# Reshaping a nanobody against toluene-4-monooxygenase system protein D

The target is toluene-4-monooxygenase system protein D from Actinomycetes.

Target sequence: MKNPVGPILRMGDEVEQVIAAIEDDNPDKEIEVVDRGAYVRVQGEDRVVLTEETLRRYLGSEFEIRSLETMMSSFAGRAITTSGAIVWERISARKAAAAGKGVRA

Starting nanobody, numbered sequentially along the chain: QLQLVESGGGLVQAGGSLRLSCTASGSIYKAGWFRQGPGKEREFVAVIKLDRDRTYYVDSVKGRFTISRDNAKNTLYLQMNSLKSEDTAVYYCAAVADKLDREFQYWGKGTRVTVSS

Backbone model:
């Protein structure tokens, strides 16, 4: 995987539902799930989307996507939050070049 | 149109077991079980994604319920062990036929499970 992006989640009761939702929102991508005991790294190539609509399908109609912030310890790439979605995307090549020789995610 | 037919529901005592079946009339990419208790919103129970047989469960059923499939019979199962009164619900089979579809588009009519004390 050249440009891994996505959340790093604290292990907890709702983690499997969040992973299922991420897979549903990125059906054209291989989502890699790495369990590190206390944390789960969830990654896809270039761009990963997670929507509140899909989260509610697994977690109930009252689930709010901002609650994901309490589950997410960190992430790879840059995160863009809207009212109904979170997108993790690669840092642009132009930004990476300006930061010097390689960008640590 | 993909058709889903559930069976295996019934009355069981707490601590008991049931196996639900769901037979599909065509190809499935992803399938699972949802349930709706009296006066409650329908909730996720378990899903299996058939490309790699990945399974996900709601936390309240982990260790007690197992989702599986039989490809030869085009049938999905939910083995429910150590049943509790809060498991009482109508259980629905749901499926996605195409991996590019994100929603469960096909639903069975449901099978009732009642857990008595």
């Amino acid at each position: 995987m050249k440009n891994p992006v996505g959340p790093i989640l604290r292990m907890g009761d709702e983690v499997e539902q969040v992973i299922a939702a991420i897979e549903d929102d990125n059906p054209d991508k291989e989502i890699e799930v790495v369990d590190r005991g206390a944390y789960v790294r969830v990654q896809g190539e270039d761009r990963v989307v997670l929507t509140e609509e899909t989260l509610r399908r697994y977690l109930g109609s009252e689930f709010e996507i901002r609650s994901l912030e309490t589950m997410m310890s960190s992430f790879a790439g840059r995160a863009i939050t809207t009212s109904g979605a979170i997108v993790w995307e690669r840092i642009s090549a132009r930004k990476a070049a300006a930061a010097g020789k390689g960008v640590r995610a | 149109q993909l058709q889903l037919v559930e069976s295996g529901g019934g009355l069981v005592q707490a601590g008991g077991s049931l196996r639900l079946s769901c037979t599909a009339s065509g190809s499935i990419y992803k399938a699972g079980w949802f349930r709706q208790g009296p006066g409650k919103e329908r909730e996720f129970v378990a899903v299996i994604k058939l490309d790699r047989d990945r399974t996900y469960y709601v936390d309240s059923v982990k260790g007690r319920f197992t989702i599986s499939r039989d490809n030869a019979k085009n049938t999905l199962y939910l083995q429910m062990n150590s049943l509790k009164s809060e498991d009482t619900a109508v259980y629905y089979c749901a499926a996605v036929a195409d991996k590019l579809d994100r929603e469960f588009q096909y639903w069975g009519k449901g099978t009732r499970v009642t857990v008595s004390s």

All structures and binding effects described here are computed, not measured.

1. What happens when the nanobody takes p.Tyr56Ile, just after CDR2, with p.Arg102Tyr and p.Glu103Tyr in CDR3? Result: Predicted binding is much weaker, and the starting design remains the baseline. The binder's Tyr56 lies against the target's helical Glu16, Ile19, Ala20 and Glu23, hydrogen bonding to the last, while Arg102 rests on target Asp25 and Pro27. Losing these side chains may outweigh any relief of repulsion between Glu103 and target Glu53, but the mutant cannot be placed reliably.

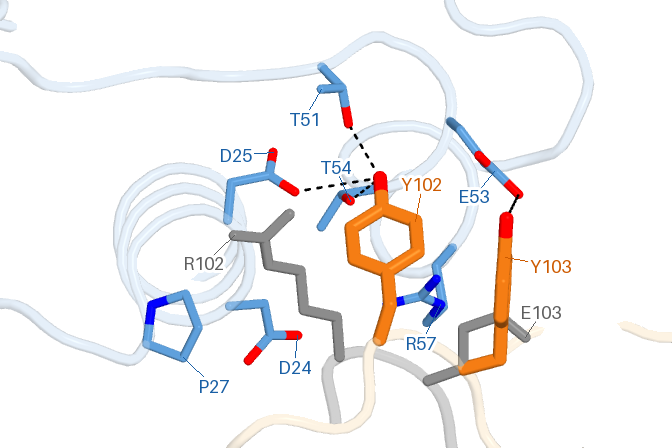
Swaps p.Arg102Tyr and p.Glu103Tyr near target Asp25, Pro27, Glu53 and Arg57, with old side chains gray, new ones orange and target residues blue. Throughout, dashed lines are the polar contacts of just the one model drawn; the text goes by what most predictions agree on, which may be fewer bonds.

2. How does p.Lys49Arg in the binder's CDR2 fare? Result: It is predicted to improve binding and becomes the baseline. Lysine forms salt bridges with target Glu23 and Asp24 and a hydrogen bond to the Ala20 backbone; arginine instead bridges Glu23 and Glu30. Its broad, positively charged head may suit this acidic patch better.

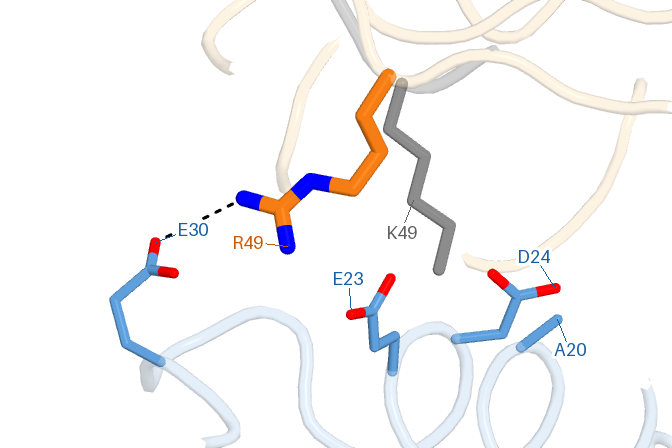
Swap p.Lys49Arg beside target Ala20, Glu23, Asp24 and Glu30.

3. What do p.Arg102Pro and p.Phe104Tyr do in CDR3? Result: The calculation strongly disfavors the pair. In the baseline, target Arg57 hydrogen bonds to the binder's Arg102 backbone and touches its Phe104. Proline could distort this loop, though the mutant has no dependable binding geometry to inspect.

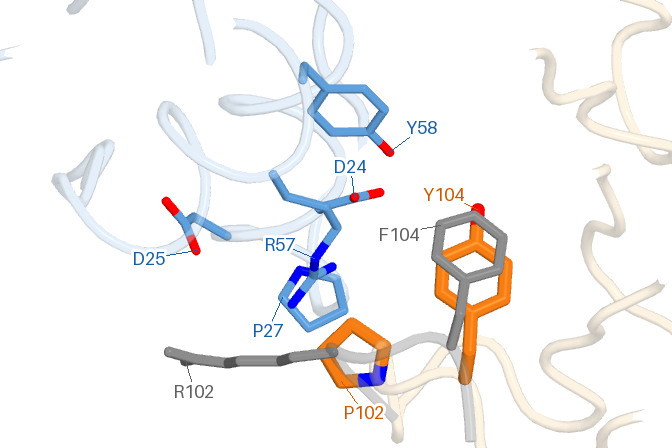
Swaps p.Arg102Pro and p.Phe104Tyr near target Asp25, Pro27, Arg57 and Tyr58.

4. What comes of p.Arg52Ile in CDR2? Result: It is predicted to be neutral, and the baseline stays. The binder's Arg52 makes a salt bridge with target Glu30, whereas isoleucine holds no lasting contact. That bridge appears dispensable.

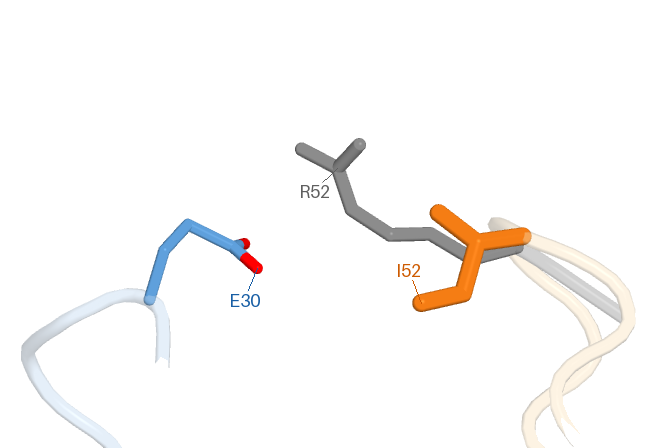
Swap p.Arg52Ile beside target Glu30.

5. How about p.Arg102Val in CDR3? Result: This swap is predicted to impair binding severely. The baseline's Arg102 bonds through its backbone to target Arg57, and the mutant finds no convincing placement. Valine retains the same backbone groups, so arginine's side chain, or the loop shape it allows, probably matters too.

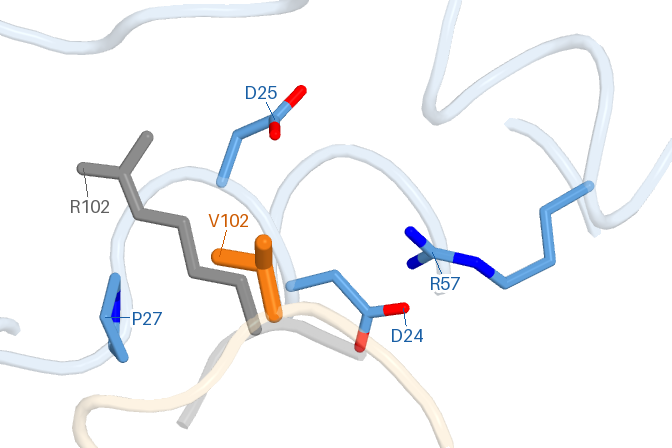
Swap p.Arg102Val near target Asp24, Asp25, Pro27 and Arg57.

6. What follows from p.Arg49Gly in CDR2 with p.Leu100Arg in CDR3? Result: Together they are predicted to diminish binding sharply. Glycine gives up the salt bridges to target Glu23 and Glu30. The binder's Leu100 only grazes target Pro27, and arginine there finds no stable partner. The lost bridges are the likelier cause, although the swaps are not separated.

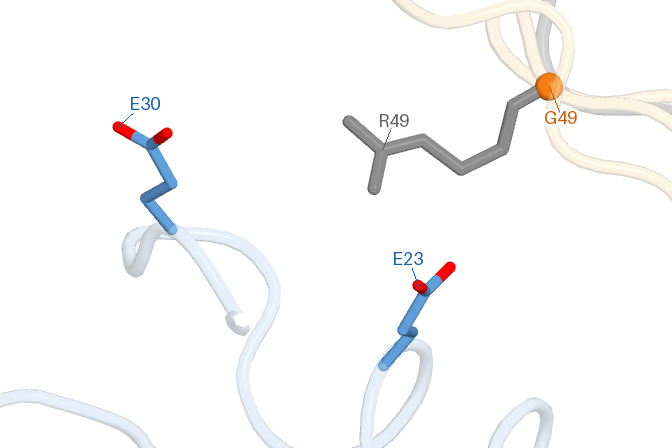
Swap p.Arg49Gly beside target Glu23 and Glu30.

7. What does p.Arg49His do? Result: It is predicted to be highly deleterious. Histidine touches target Glu23, but the salt bridges to Glu23 and Glu30 disappear. Shorter and mostly uncharged at neutral pH, it seems a poor substitute for arginine among these acids.

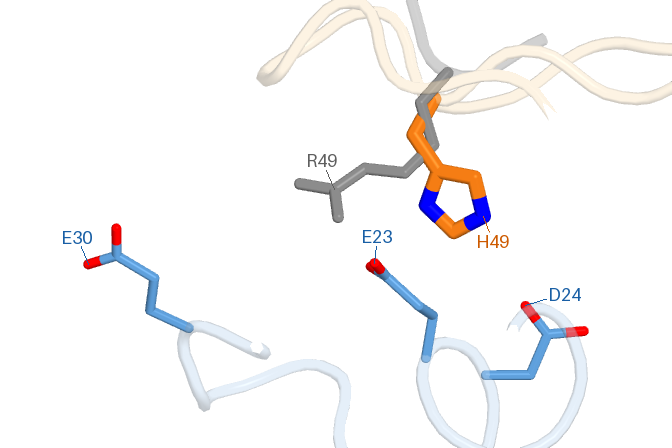
Swap p.Arg49His beside target Glu23, Asp24 and Glu30.

8. How do p.Lys30Arg in CDR1 and p.Leu100Ser in CDR3 fare? Result: The calculation favors this mutant, and both swaps join the baseline. The binder's Arg30 keeps lysine's salt bridge with target Asp24 and adds packing against it. Ser100 drops a faint contact with target Pro27, and Arg49 loses its bridge to target Glu30. A closer fit at Asp24 may help, as may removing an exposed hydrophobic side chain.

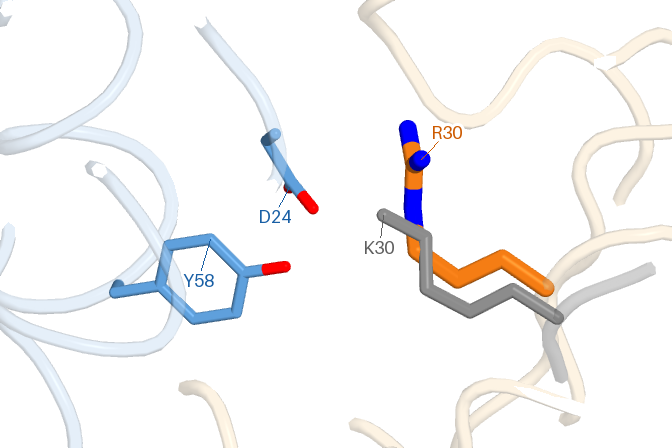
Swap p.Lys30Arg near target Asp24 and Tyr58.

9. What does p.Arg102Pro do by itself? Result: Predicted binding is far weaker. In this baseline, Arg102 hydrogen bonds to the backbone of target Asp25 and, through its own backbone, to target Arg57. The mutant yields no trustworthy complex, plausibly because proline both removes the long polar side chain and constrains the loop.

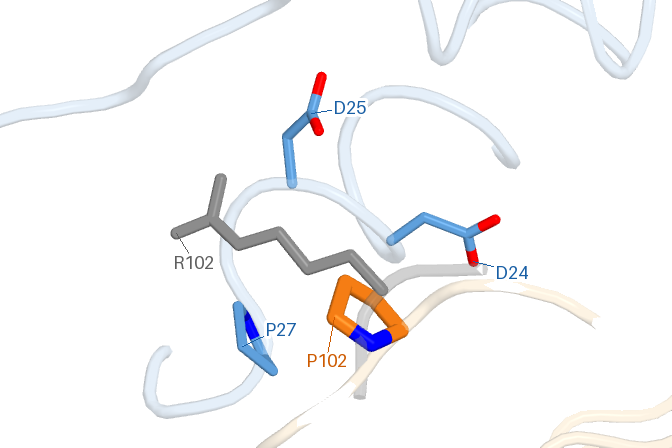
Swap p.Arg102Pro near target Asp24, Asp25 and Pro27.

10. What about reversing a CDR3 charge with p.Glu103Arg? Result: The swap is strongly disfavored by the calculation. The binder's Glu103 sits near the like charge of target Glu53 but forms a salt bridge with target Arg57. Arginine inverts this, pairing with Glu53 while bringing positive charge next to Arg57. Compatibility with Arg57, which also holds the CDR3 backbone, seems to matter more.

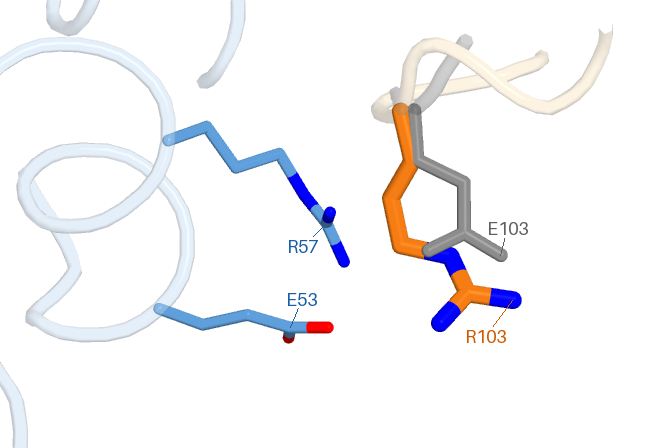
Swap p.Glu103Arg beside target Glu53 and Arg57.

11. What happens with p.Tyr29His, p.Arg52Lys and p.Phe104Tyr, one in each CDR? Result: The trio is predicted to boost binding and is carried forward. Phe104 only brushes target Arg57 and Tyr58, whereas Tyr104 lies against the first and hydrogen bonds to the second. His29 loses a marginal contact with target Pro27, and Lys52 trades a salt bridge to target Glu23 for light contact with Glu30 and Ile31. Tyrosine's added hydroxyl is a plausible explanation, but no mutant isolates it.

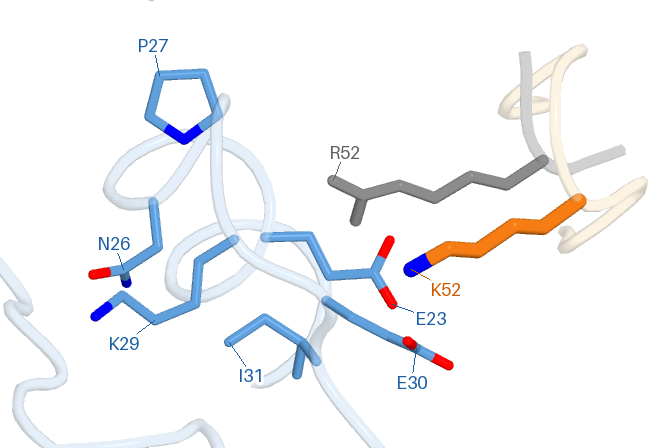
Swap p.Arg52Lys near target Glu23, Glu30 and Ile31.

12. How does p.Arg49Leu fare in CDR2? Result: It is predicted to impair binding. Leucine preserves packing against target Glu23 but cannot form arginine's salt bridges to Glu23 and Asp24. The binder's Lys52 picks up a bridge to Glu23, which may cushion the loss.

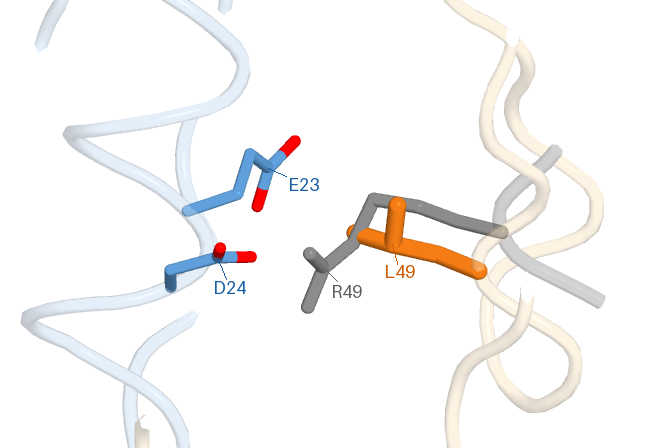
Swap p.Arg49Leu beside target Glu23 and Asp24.

13. What comes of p.Arg49Asp and p.Lys52Phe in CDR2 with p.Ser100Trp in CDR3? Result: The combination is predicted to be very deleterious. Aspartate puts negative charge where Arg49 pairs with target Glu23 and Asp24, and bulky rings replace two binder residues that scarcely reach the target. Repulsion is a reasonable guess, but the mutant's placement is too uncertain to show it.

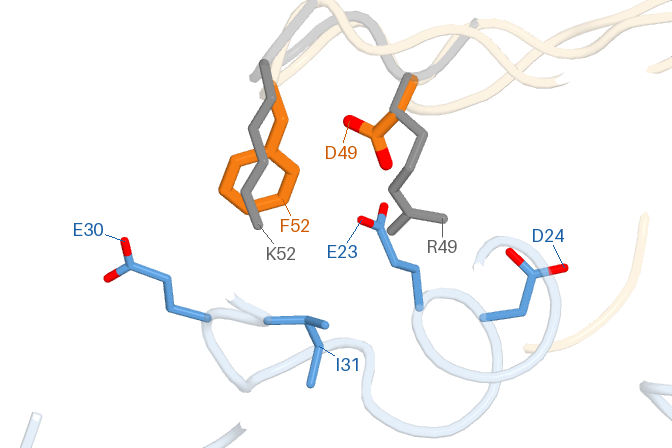
Swaps p.Arg49Asp and p.Lys52Phe, overlaid on the baseline's pose, near target Glu23, Asp24, Glu30 and Ile31.

14. What do p.Asp101Pro, p.Arg102Pro and p.Gln105Thr do in CDR3? Result: They are predicted to diminish binding greatly. The binder's Asp101 and Gln105 have no persistent target contacts, while Arg102 bonds to target Asp25 and Arg57. No reliable complex emerges, as with p.Arg102Pro alone, so that swap may be enough to explain the result.

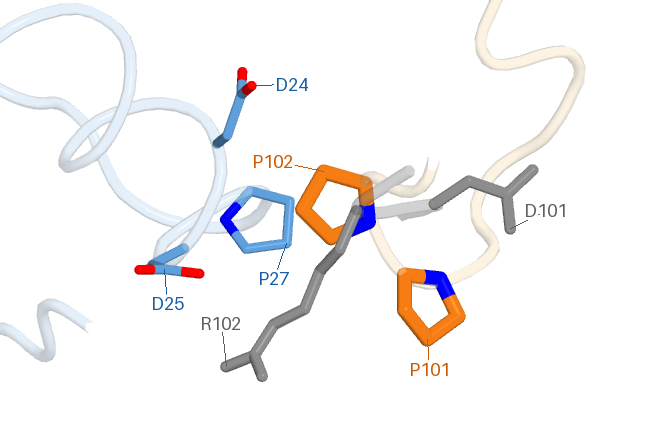
Swaps p.Asp101Pro and p.Arg102Pro near target Asp24, Asp25 and Pro27.

15. How about p.Arg30Lys in CDR1, with p.Val47Leu and p.Tyr56Thr flanking CDR2? Result: Predicted binding is weaker. Thr56 reaches only target Glu16, giving up tyrosine's contacts with Ile19, Ala20 and Glu23. Lys30 keeps the salt bridge to target Asp24 without the packing, and Arg49 loses its own bridge there. Leu47 gains contact with target Tyr58, apparently too little to compensate.

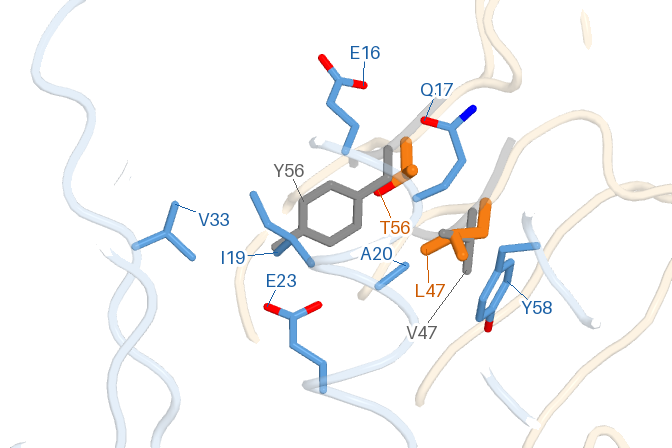
Swaps p.Tyr56Thr and p.Val47Leu near target Glu16, Ile19, Ala20, Glu23 and Tyr58.

16. What follows from p.Arg49Gly and p.Thr55Ile in CDR2 with p.Glu103Asp in CDR3? Result: The calculation heavily disfavors this mutant. Glycine removes the side chain that bridges target Glu23 and Asp24, Thr55 has only a glancing contact with target Glu16 to lose, and aspartate shortens the acid near target Glu53. Position 49 is the main suspect, though no credible bound structure is available to confirm it.

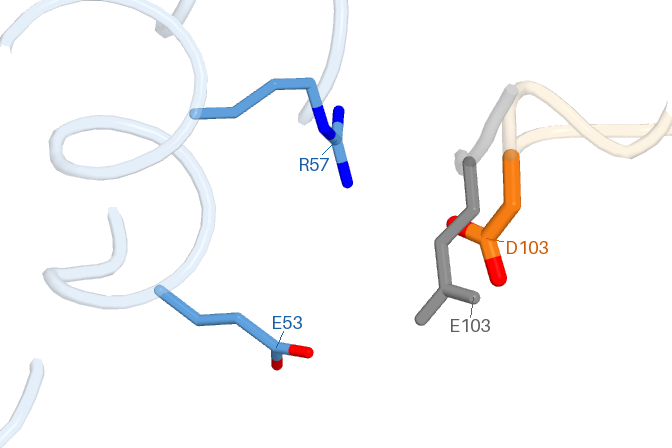
Swap p.Glu103Asp, overlaid on the baseline's pose, beside target Glu53 and Arg57.

The best design is mutant 11, which carries p.Tyr29His, p.Lys30Arg, p.Lys49Arg, p.Arg52Lys, p.Leu100Ser and p.Phe104Tyr. Its predicted binding is much stronger than the starting design's, and its interface is modelled with moderate confidence.

Final sequence: QLQLVESGGGLVQAGGSLRLSCTASGSIHRAGWFRQGPGKEREFVAVIRLDKDRTYYVDSVKGRFTISRDNAKNTLYLQMNSLKSEDTAVYYCAAVADKSDREYQYWGKGTRVTVSS

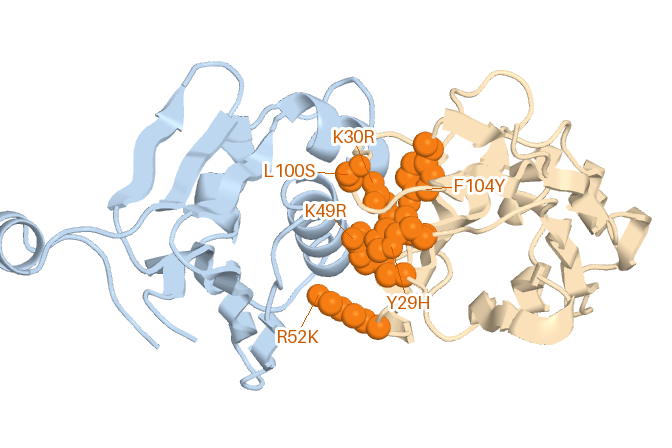
The whole final complex, with the target pale blue, the binder pale orange and side chains that differ from the start as orange spheres.

The predictions favor a binder that meets the target's acidic helix with long, positive side chains. Arginine is the best residue tried at binder position 49, facing target Glu23 and Asp24, and the binder's Arg30, Arg54 and Lys62 add salt bridges to target Asp24, Glu23 and Glu16, respectively. Aromatic residues supply packing: Tyr56 covers the same helix, and Phe44, never varied, lies on target Gln17 and Tyr58.

Around target Arg57 and Tyr58, the calculations favor a CDR3 with Arg102, Glu103 and Tyr104, although Tyr104, like Arg30, is supported only in combination with other swaps. Binder positions 29, 52 and 100 appear less demanding. The changes to avoid, on these predictions, are an uncharged or acidic residue at 49, replacement of Arg102, a positive charge at 103 and, probably, a smaller side chain at 56.